# Designing a minibinder for adenine phosphoribosyltransferase

The target is adenine phosphoribosyltransferase from Alkaliphilus metalliredigens.

Target sequence: MNLDSKIRVIEDFPKKGISFKDITTLLKDKEAFRSMVDQLSDQLIDLDIDIVVGPEARGFLVGAPVAYKIGAGFVPIRKPGKLPGETISYEYELEYGTDSLEIHTDAIQPGQRVAILDDLLATGGTVVATAKLIEELGGEVVSINFLIELGFLNGGEVLKGYSVKSLLKY

Starting binder sequence: GESEEEKAKKLLLKFWEEFQKVLKAFRRRKGAPVDEEEISQSDLVLLGQMGRPFAEEYGFVIEIN

All structures and outcomes here are computed predictions, plausible but not confirmed by measurement.

## Round 1

Is the W16I+F60D variant predicted to bind more strongly than the starting design, our first baseline? No, more weakly.

The binder gives up aromatic rings in its first helix and its strand, and the strand gains a charge. Neither design can be placed reliably on the target, so contacts cannot explain the drop.

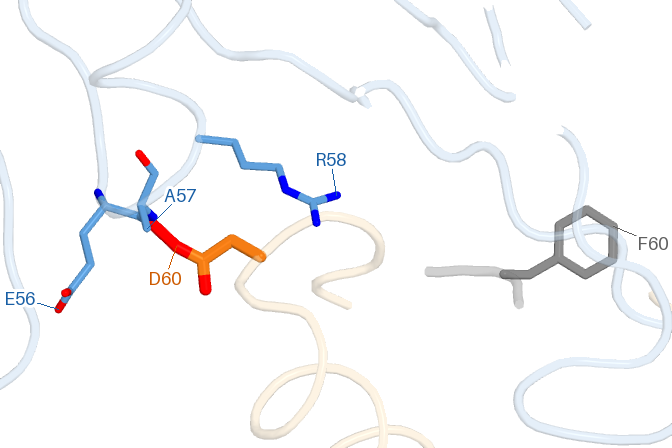
F60D near target Glu56, Ala57 and Arg58, with the old binder laid onto the new pose; the old side chain is gray, the new one orange and target residues blue. Only one of the repeated predictions is pictured each time, with dashes for its possible hydrogen bonds; the text goes by what most predictions agree on, which may be fewer bonds.

## Round 2

Good or bad for predicted binding: Q41V? Bad.

Valine cannot make glutamine's side-chain hydrogen bonds and is less at home in a helix. Either could matter in the binder's second helix, but the placement of both designs is uncertain. The starting design remains the baseline.

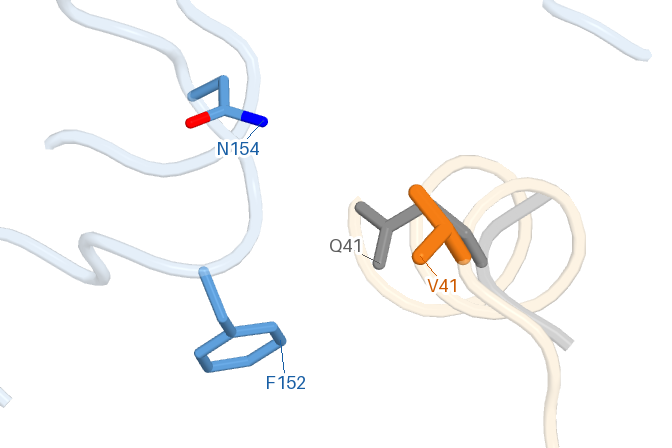
Q41V with target Phe152 and Asn154.

## Round 3

How's predicted binding affected by L12I+E63V? Positively, and by a lot.

The binder now takes a well-defined position. In its first helix, Ile12 nestles among target Ile10, Phe13, Pro14 and Phe20. In its strand, Val63 pairs backbones with target Ser19 and rests against Lys21 and Tyr170. Isoleucine plausibly fits that nonpolar patch, and valine favors strands, though their contributions cannot be separated. Both swaps enter the baseline.

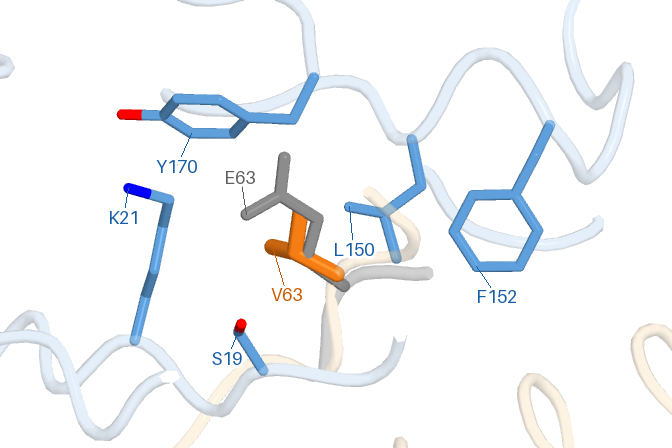
E63V with target Ser19, Lys21 and Tyr170.

## Round 4

How does L13Y+L44D change affinity for the target? It is predicted to lower it.

Binder residue 13 still touches target Phe13, and residue 44 still meets target Phe152, though aspartate is probably a poorer partner than leucine for that ring. Binder Ile39 also leaves target Lys15, and binder Gln41 loses its hydrogen bond to the Phe152 backbone. Neither swap is kept.

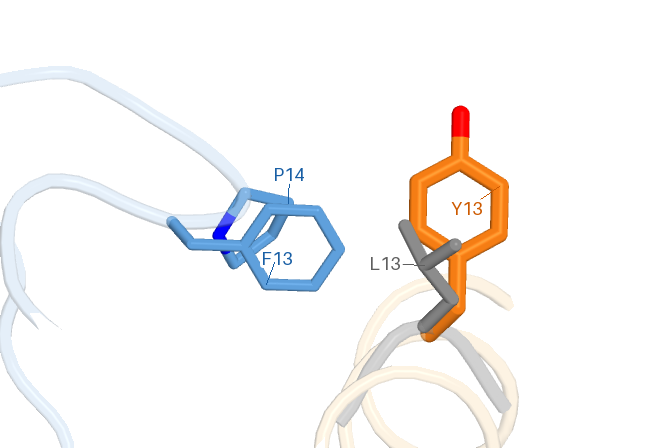
L13Y with target Phe13 and Pro14.

## Round 5

Is the F26P+E37L variant predicted to bind more strongly than the baseline? No, far more weakly.

In the baseline, binder Phe26 lies against target Glu95, and the backbone of binder Glu37 hydrogen-bonds to target Lys15. The variant has no reliable placement and is dropped. Proline may disrupt the first helix, although the loop swap could share the blame.

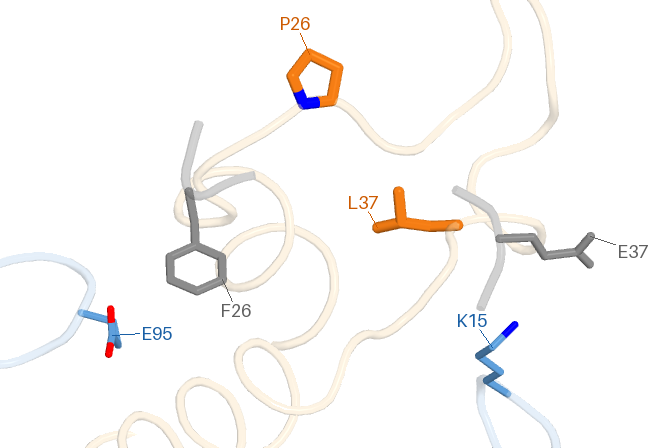
F26P+E37L near target Lys15 and Glu95, with the variant laid onto the earlier design's pose.

## Round 6

Good or bad for predicted binding: L44F+N65D? Bad.

The binder's terminal Asn65 hydrogen-bonds to target Asp12 and Ser19. Aspartate loses those bonds and puts a negative charge near Asp12, which likely repels it. Binder Phe44 keeps leucine's contact with target Phe152, while binder Gly59 and Val61 lose hold of target Ile23 and Ile148, respectively. The baseline stands.

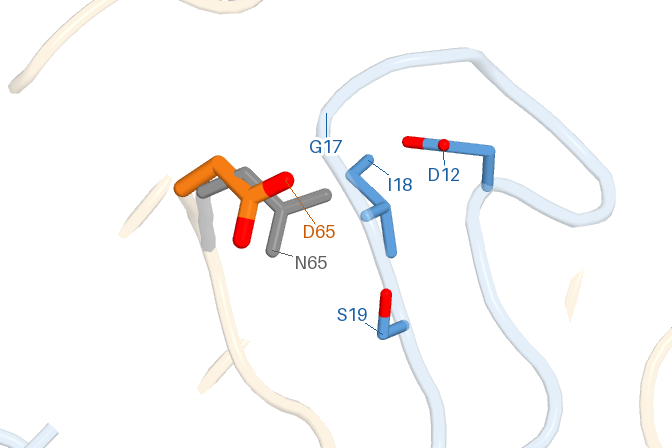
N65D with target Asp12, Gly17 and Ser19.

## Round 7

How's predicted binding affected by E37Y+F54M? Negatively.

Tyr37 in the binder's loop adds a hydrogen bond and packing with target Lys15. In the second helix, however, Met54 only grazes target Phe20, where phenylalanine sat snugly, and binder Arg52 loses its bond to the backbone of target Leu120. The losses seem to outweigh the gains, and the pair is discarded.

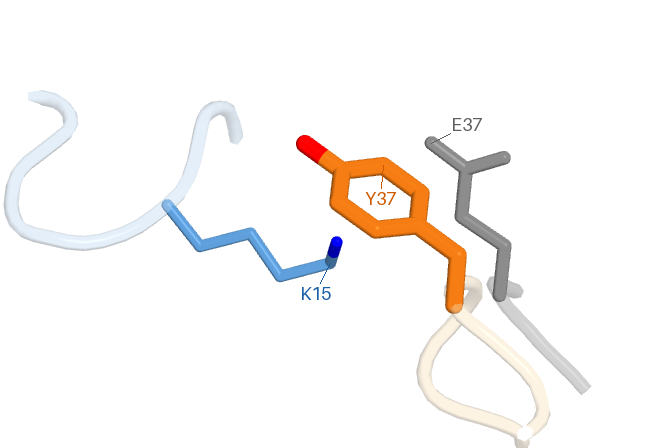
E37Y with target Lys15.

## Round 8

How does A55K+E57N change affinity for the target? It is expected to lower it.

Binder Lys55 forms a salt bridge with target Asp119 and touches Leu120, but lacks alanine's backbone hydrogen bond to target Arg58. Binder residue 57 loses its faint contact with Arg58, and binder Arg52 again lets go of Leu120. A new salt bridge need not repay what is lost around it. The baseline is unchanged.

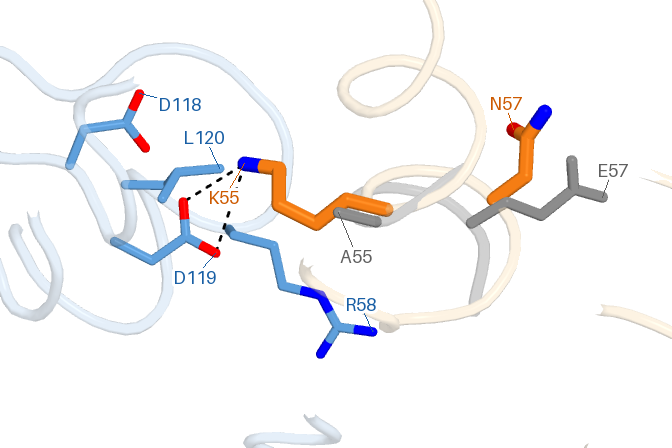
A55K+E57N with target Arg58, Asp119 and Leu120.

## Round 9

Is the I62V+V63A variant predicted to bind more strongly than the baseline? No, about equally.

The trimmed strand still touches target Phe20 and Lys21 and pairs with the Ser19 backbone, which may be why it copes. Binder Ala63 no longer reaches target Tyr170, and packing against target Ile10, Ile18 and Ile148 thins elsewhere. Neither swap is adopted in this round.

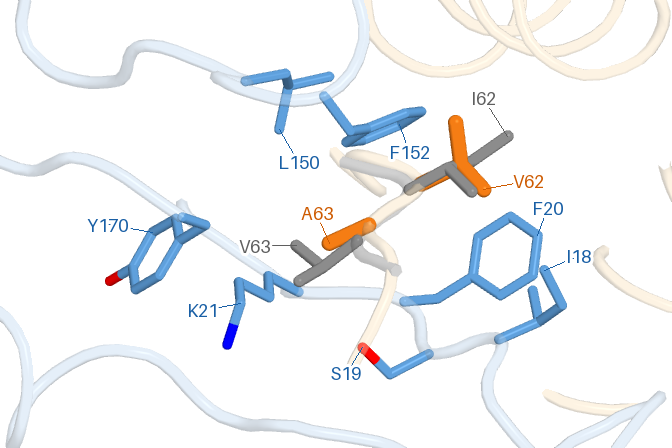
I62V+V63A with target Ser19, Phe20, Lys21 and Tyr170.

## Round 10

Good or bad for predicted binding: E37S? Neither good nor bad.

This binder loop residue hydrogen-bonds to target Lys15 through its backbone, and serine does the same. Glutamate's charge therefore appears to add little. The baseline keeps Glu37.

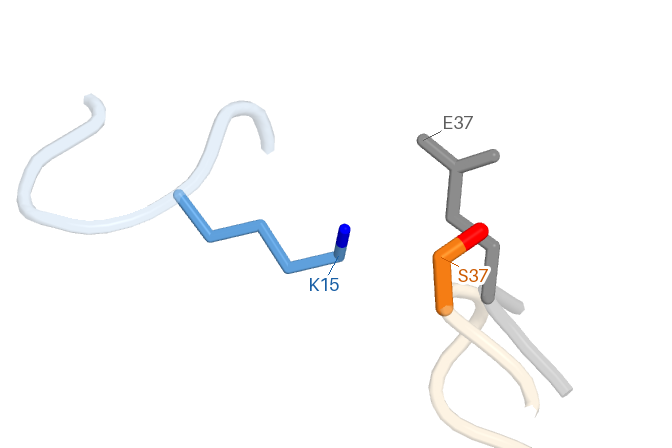
E37S with target Lys15.

## Round 11

How's predicted binding affected by Q49E+G59H? Negatively.

Binder Glu49 retains glutamine's hydrogen bond to the backbone of target Glu95, while trading contact with Thr123 for Tyr96. Binder His59 leans on target Thr24 and Arg58 but loses glycine's backbone pairing with Ile23. Glycine's flexibility may help the loop lead into the strand, though that swap is not tested alone. Both are set aside.

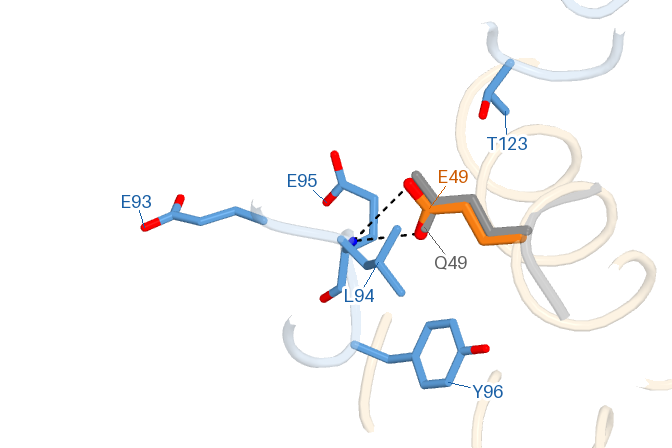
Q49E with target Leu94, Glu95, Tyr96 and Thr123.

## Round 12

How does W16G+L44V change affinity for the target? It is predicted to lower it sharply.

In the baseline, binder Trp16 covers target Pro14, Lys15 and Ile18, and binder Leu44 meets target Phe152. The variant has no dependable position on the target. Both swaps remove nonpolar surface and introduce poorer helix formers, so packing and fold may suffer together. Neither is retained.

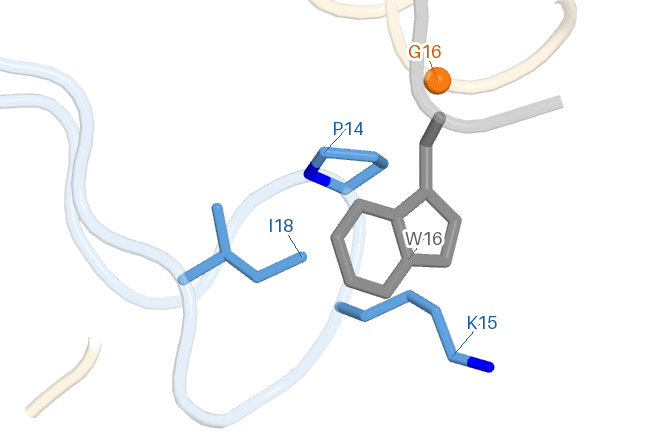
W16G with target Pro14, Lys15 and Ile18.

## Round 13

Is the F54W variant predicted to bind more strongly than the baseline? No, more weakly.

Tryptophan still contacts target Phe20, but the backbone bond between binder Gly59 and target Ile23 disappears. The larger ring may push the nearby binder loop out of place. Phe54 stays.

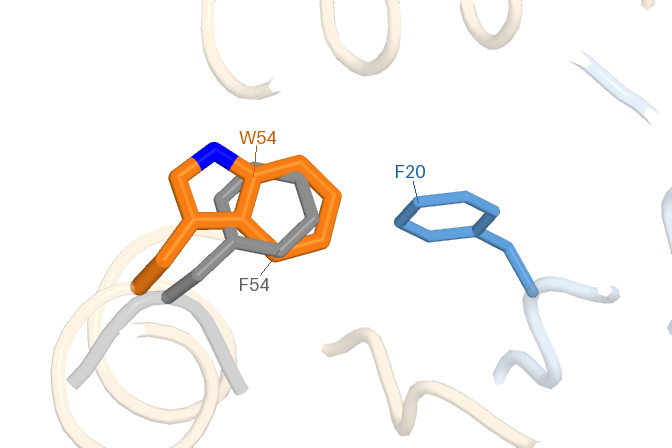
F54W with target Phe20.

## Round 14

Good or bad for predicted binding: I12L+L46M? Very bad.

Binder Leu12 touches target Ile10, Phe13 and Phe20 but misses Pro14, and binder Phe54 comes away from Phe20. Binder Met46 keeps target Tyr96 and, along with binder Val45, gains Glu95. Together with round 3, this suggests that isoleucine's shape matters at position 12, though a second swap is present each time. The baseline holds.

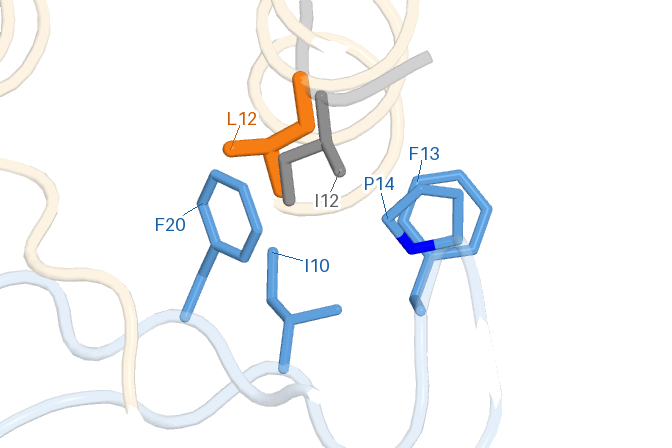
I12L with target Ile10, Phe13, Pro14 and Phe20.

## Round 15

How's predicted binding affected by R52A? It isn't, really.

Binder Arg52 makes a salt bridge with target Asp118 and hydrogen bonds to Thr126 and the Leu120 backbone. Alanine makes no lasting contact. Binder Glu56 now bonds to the backbone of target Ala57, while nearing the like charge of the target's own Glu56. The contacts do not clearly explain why so little changes. Arg52 remains.

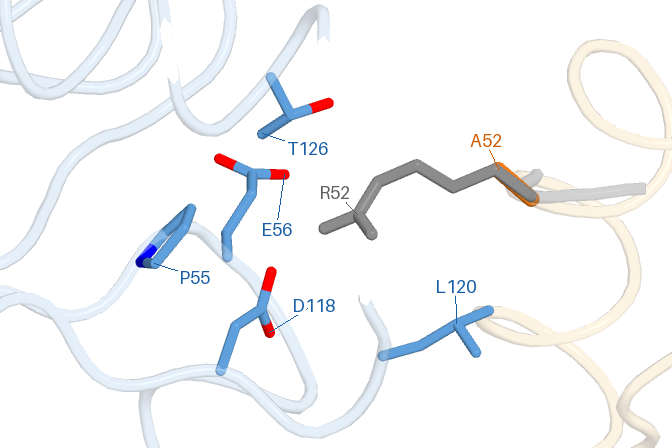
R52A with target Asp118, Leu120 and Thr126.

## Round 16

How does I62V+I64V change affinity for the target? It is expected to raise it.

In the binder's strand, Val62 keeps target Phe20, and Val64 keeps target Phe152 but releases Ile18. Binder Val63 gains packing with target Ser19, while binder Val61 leaves target Ile148. Smaller side chains may let the strand settle better. I62V was also part of the neutral pair in round 9, but neither swap is tried alone. Both join the baseline.

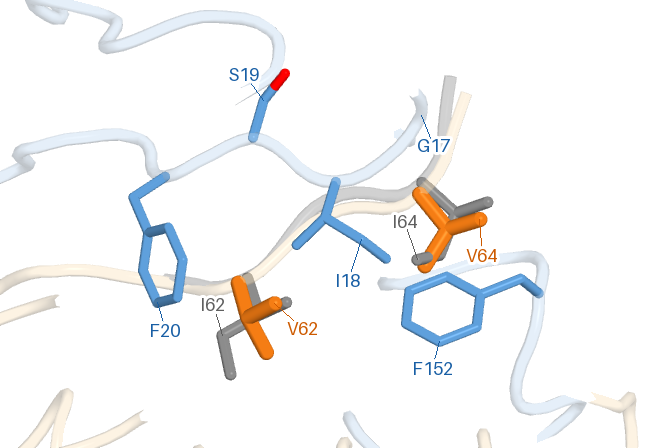
I62V+I64V with target Ile18, Ser19, Phe20 and Phe152.

## Round 17

Is the A8L+L13F variant predicted to bind more strongly than the baseline? No, more weakly.

Binder Leu8 reaches target Ile10 more fully than alanine did, but the ring at binder position 13 only brushes target Phe13 and Pro14. Binder Glu4 loses its salt bridge with target Arg8, and hydrogen bonds to target Ile23 and Leu120 also go. Extra bulk on the first helix may shift the binder. The pair is rejected.

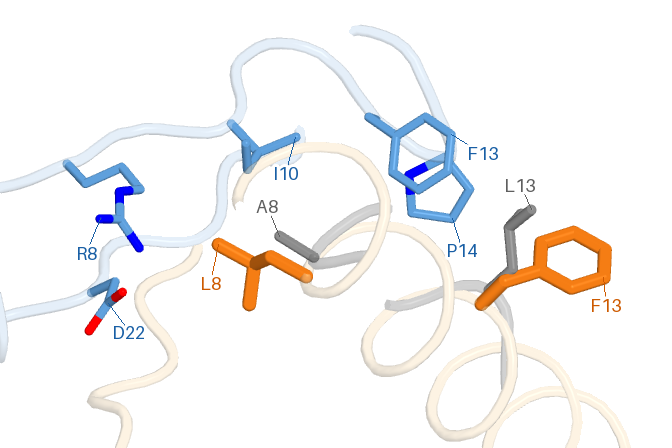
A8L+L13F with target Arg8, Ile10, Phe13 and Pro14.

## Round 18

Good or bad for predicted binding: K9I+G48I? Bad, by a wide margin.

Binder Ile9 keeps target Phe13 but loses Ile10. Where binder Gly48 skimmed target Ala122 and Leu153, isoleucine presses on Leu150, perhaps displacing the second helix. Despite new packing by binder Phe26 and Val45, binder Arg29 and Gln41 lose their bonds to the backbones of target Glu95 and Phe152. Neither swap goes forward.

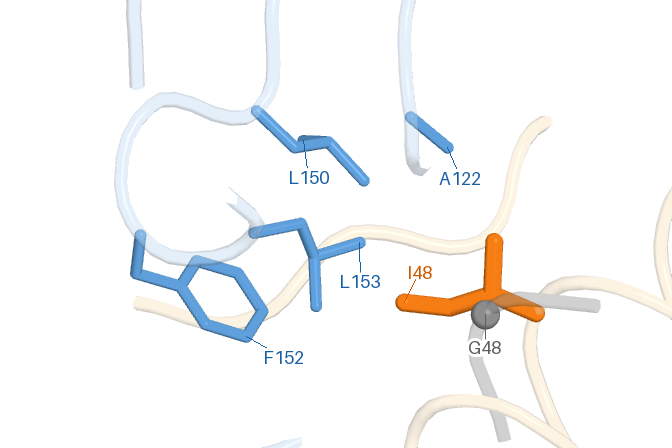
G48I with target Ala122, Leu150, Phe152 and Leu153.

## Round 19

How's predicted binding affected by F60L? Positively.

Binder Phe60 touched target Phe20 and Asp22. Leucine keeps only Asp22, while farther along the strand binder Val64 picks up target Ile18. The gain belongs to this single swap, possibly because a smaller side chain eases the fit of the whole strand. It is kept.

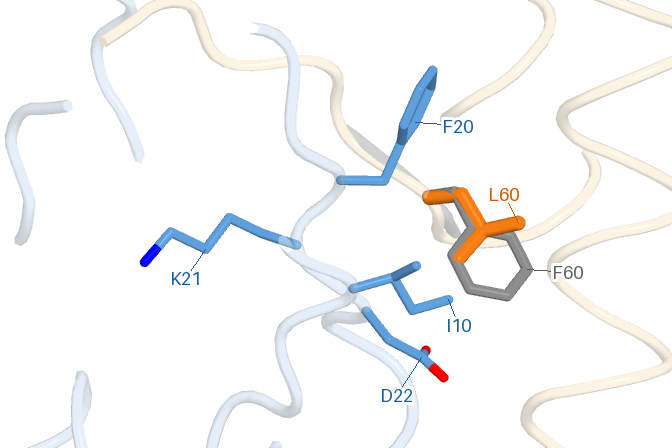
F60L with target Phe20 and Asp22.

## What the target wants

The best design overall comes from round 19. It carries L12I+F60L+I62V+E63V+I64V and is predicted to bind far better than the start.

Final binder sequence: GESEEEKAKKLILKFWEEFQKVLKAFRRRKGAPVDEEEISQSDLVLLGQMGRPFAEEYGLVVVVN

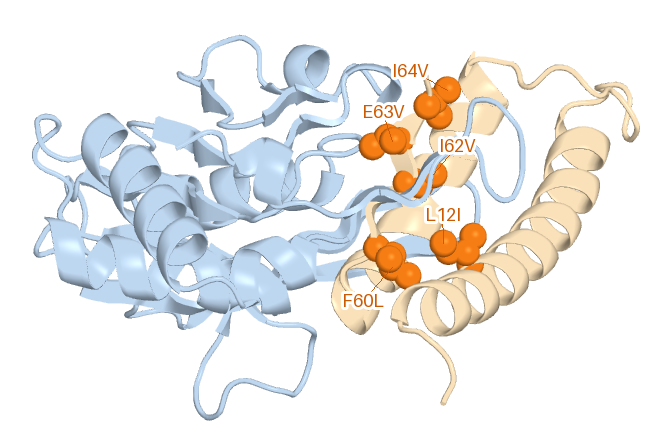
The final complex, with the target pale blue, the binder pale orange and side chains that differ from the start as orange spheres.

The predictions favor a binder whose residues 59, 61, 63 and 65 pair backbones with target Ile23, Lys21, Ser19 and Gly17. Modest nonpolar side chains suit this stretch: leucine at 60 and valines from 61 to 64, flanked by flexible Gly59 and uncharged Asn65.

On the binder's first helix, they favor branched Ile12 in the patch formed by target Ile10, Phe13, Pro14 and Phe20, with broad Trp16 alongside. On the second, they favor polar Gln41 and nonpolar Leu44 at target Phe152, tiny Gly48, Gln49 bonding to target Glu95, and phenylalanine at 54 against target Phe20. The charged side chains of binder Glu37 and Arg52 each appear dispensable.

The predictions disfavor tryptophan at binder position 54. On the less certain evidence of paired swaps, they also argue against acidic residues facing target Asp12 or Phe152, helix breakers at binder positions 16 and 26, and added bulk at 8, 13, 48, 55 and 59. New side-chain contacts generally fail to help when existing backbone hydrogen bonds are lost along the way.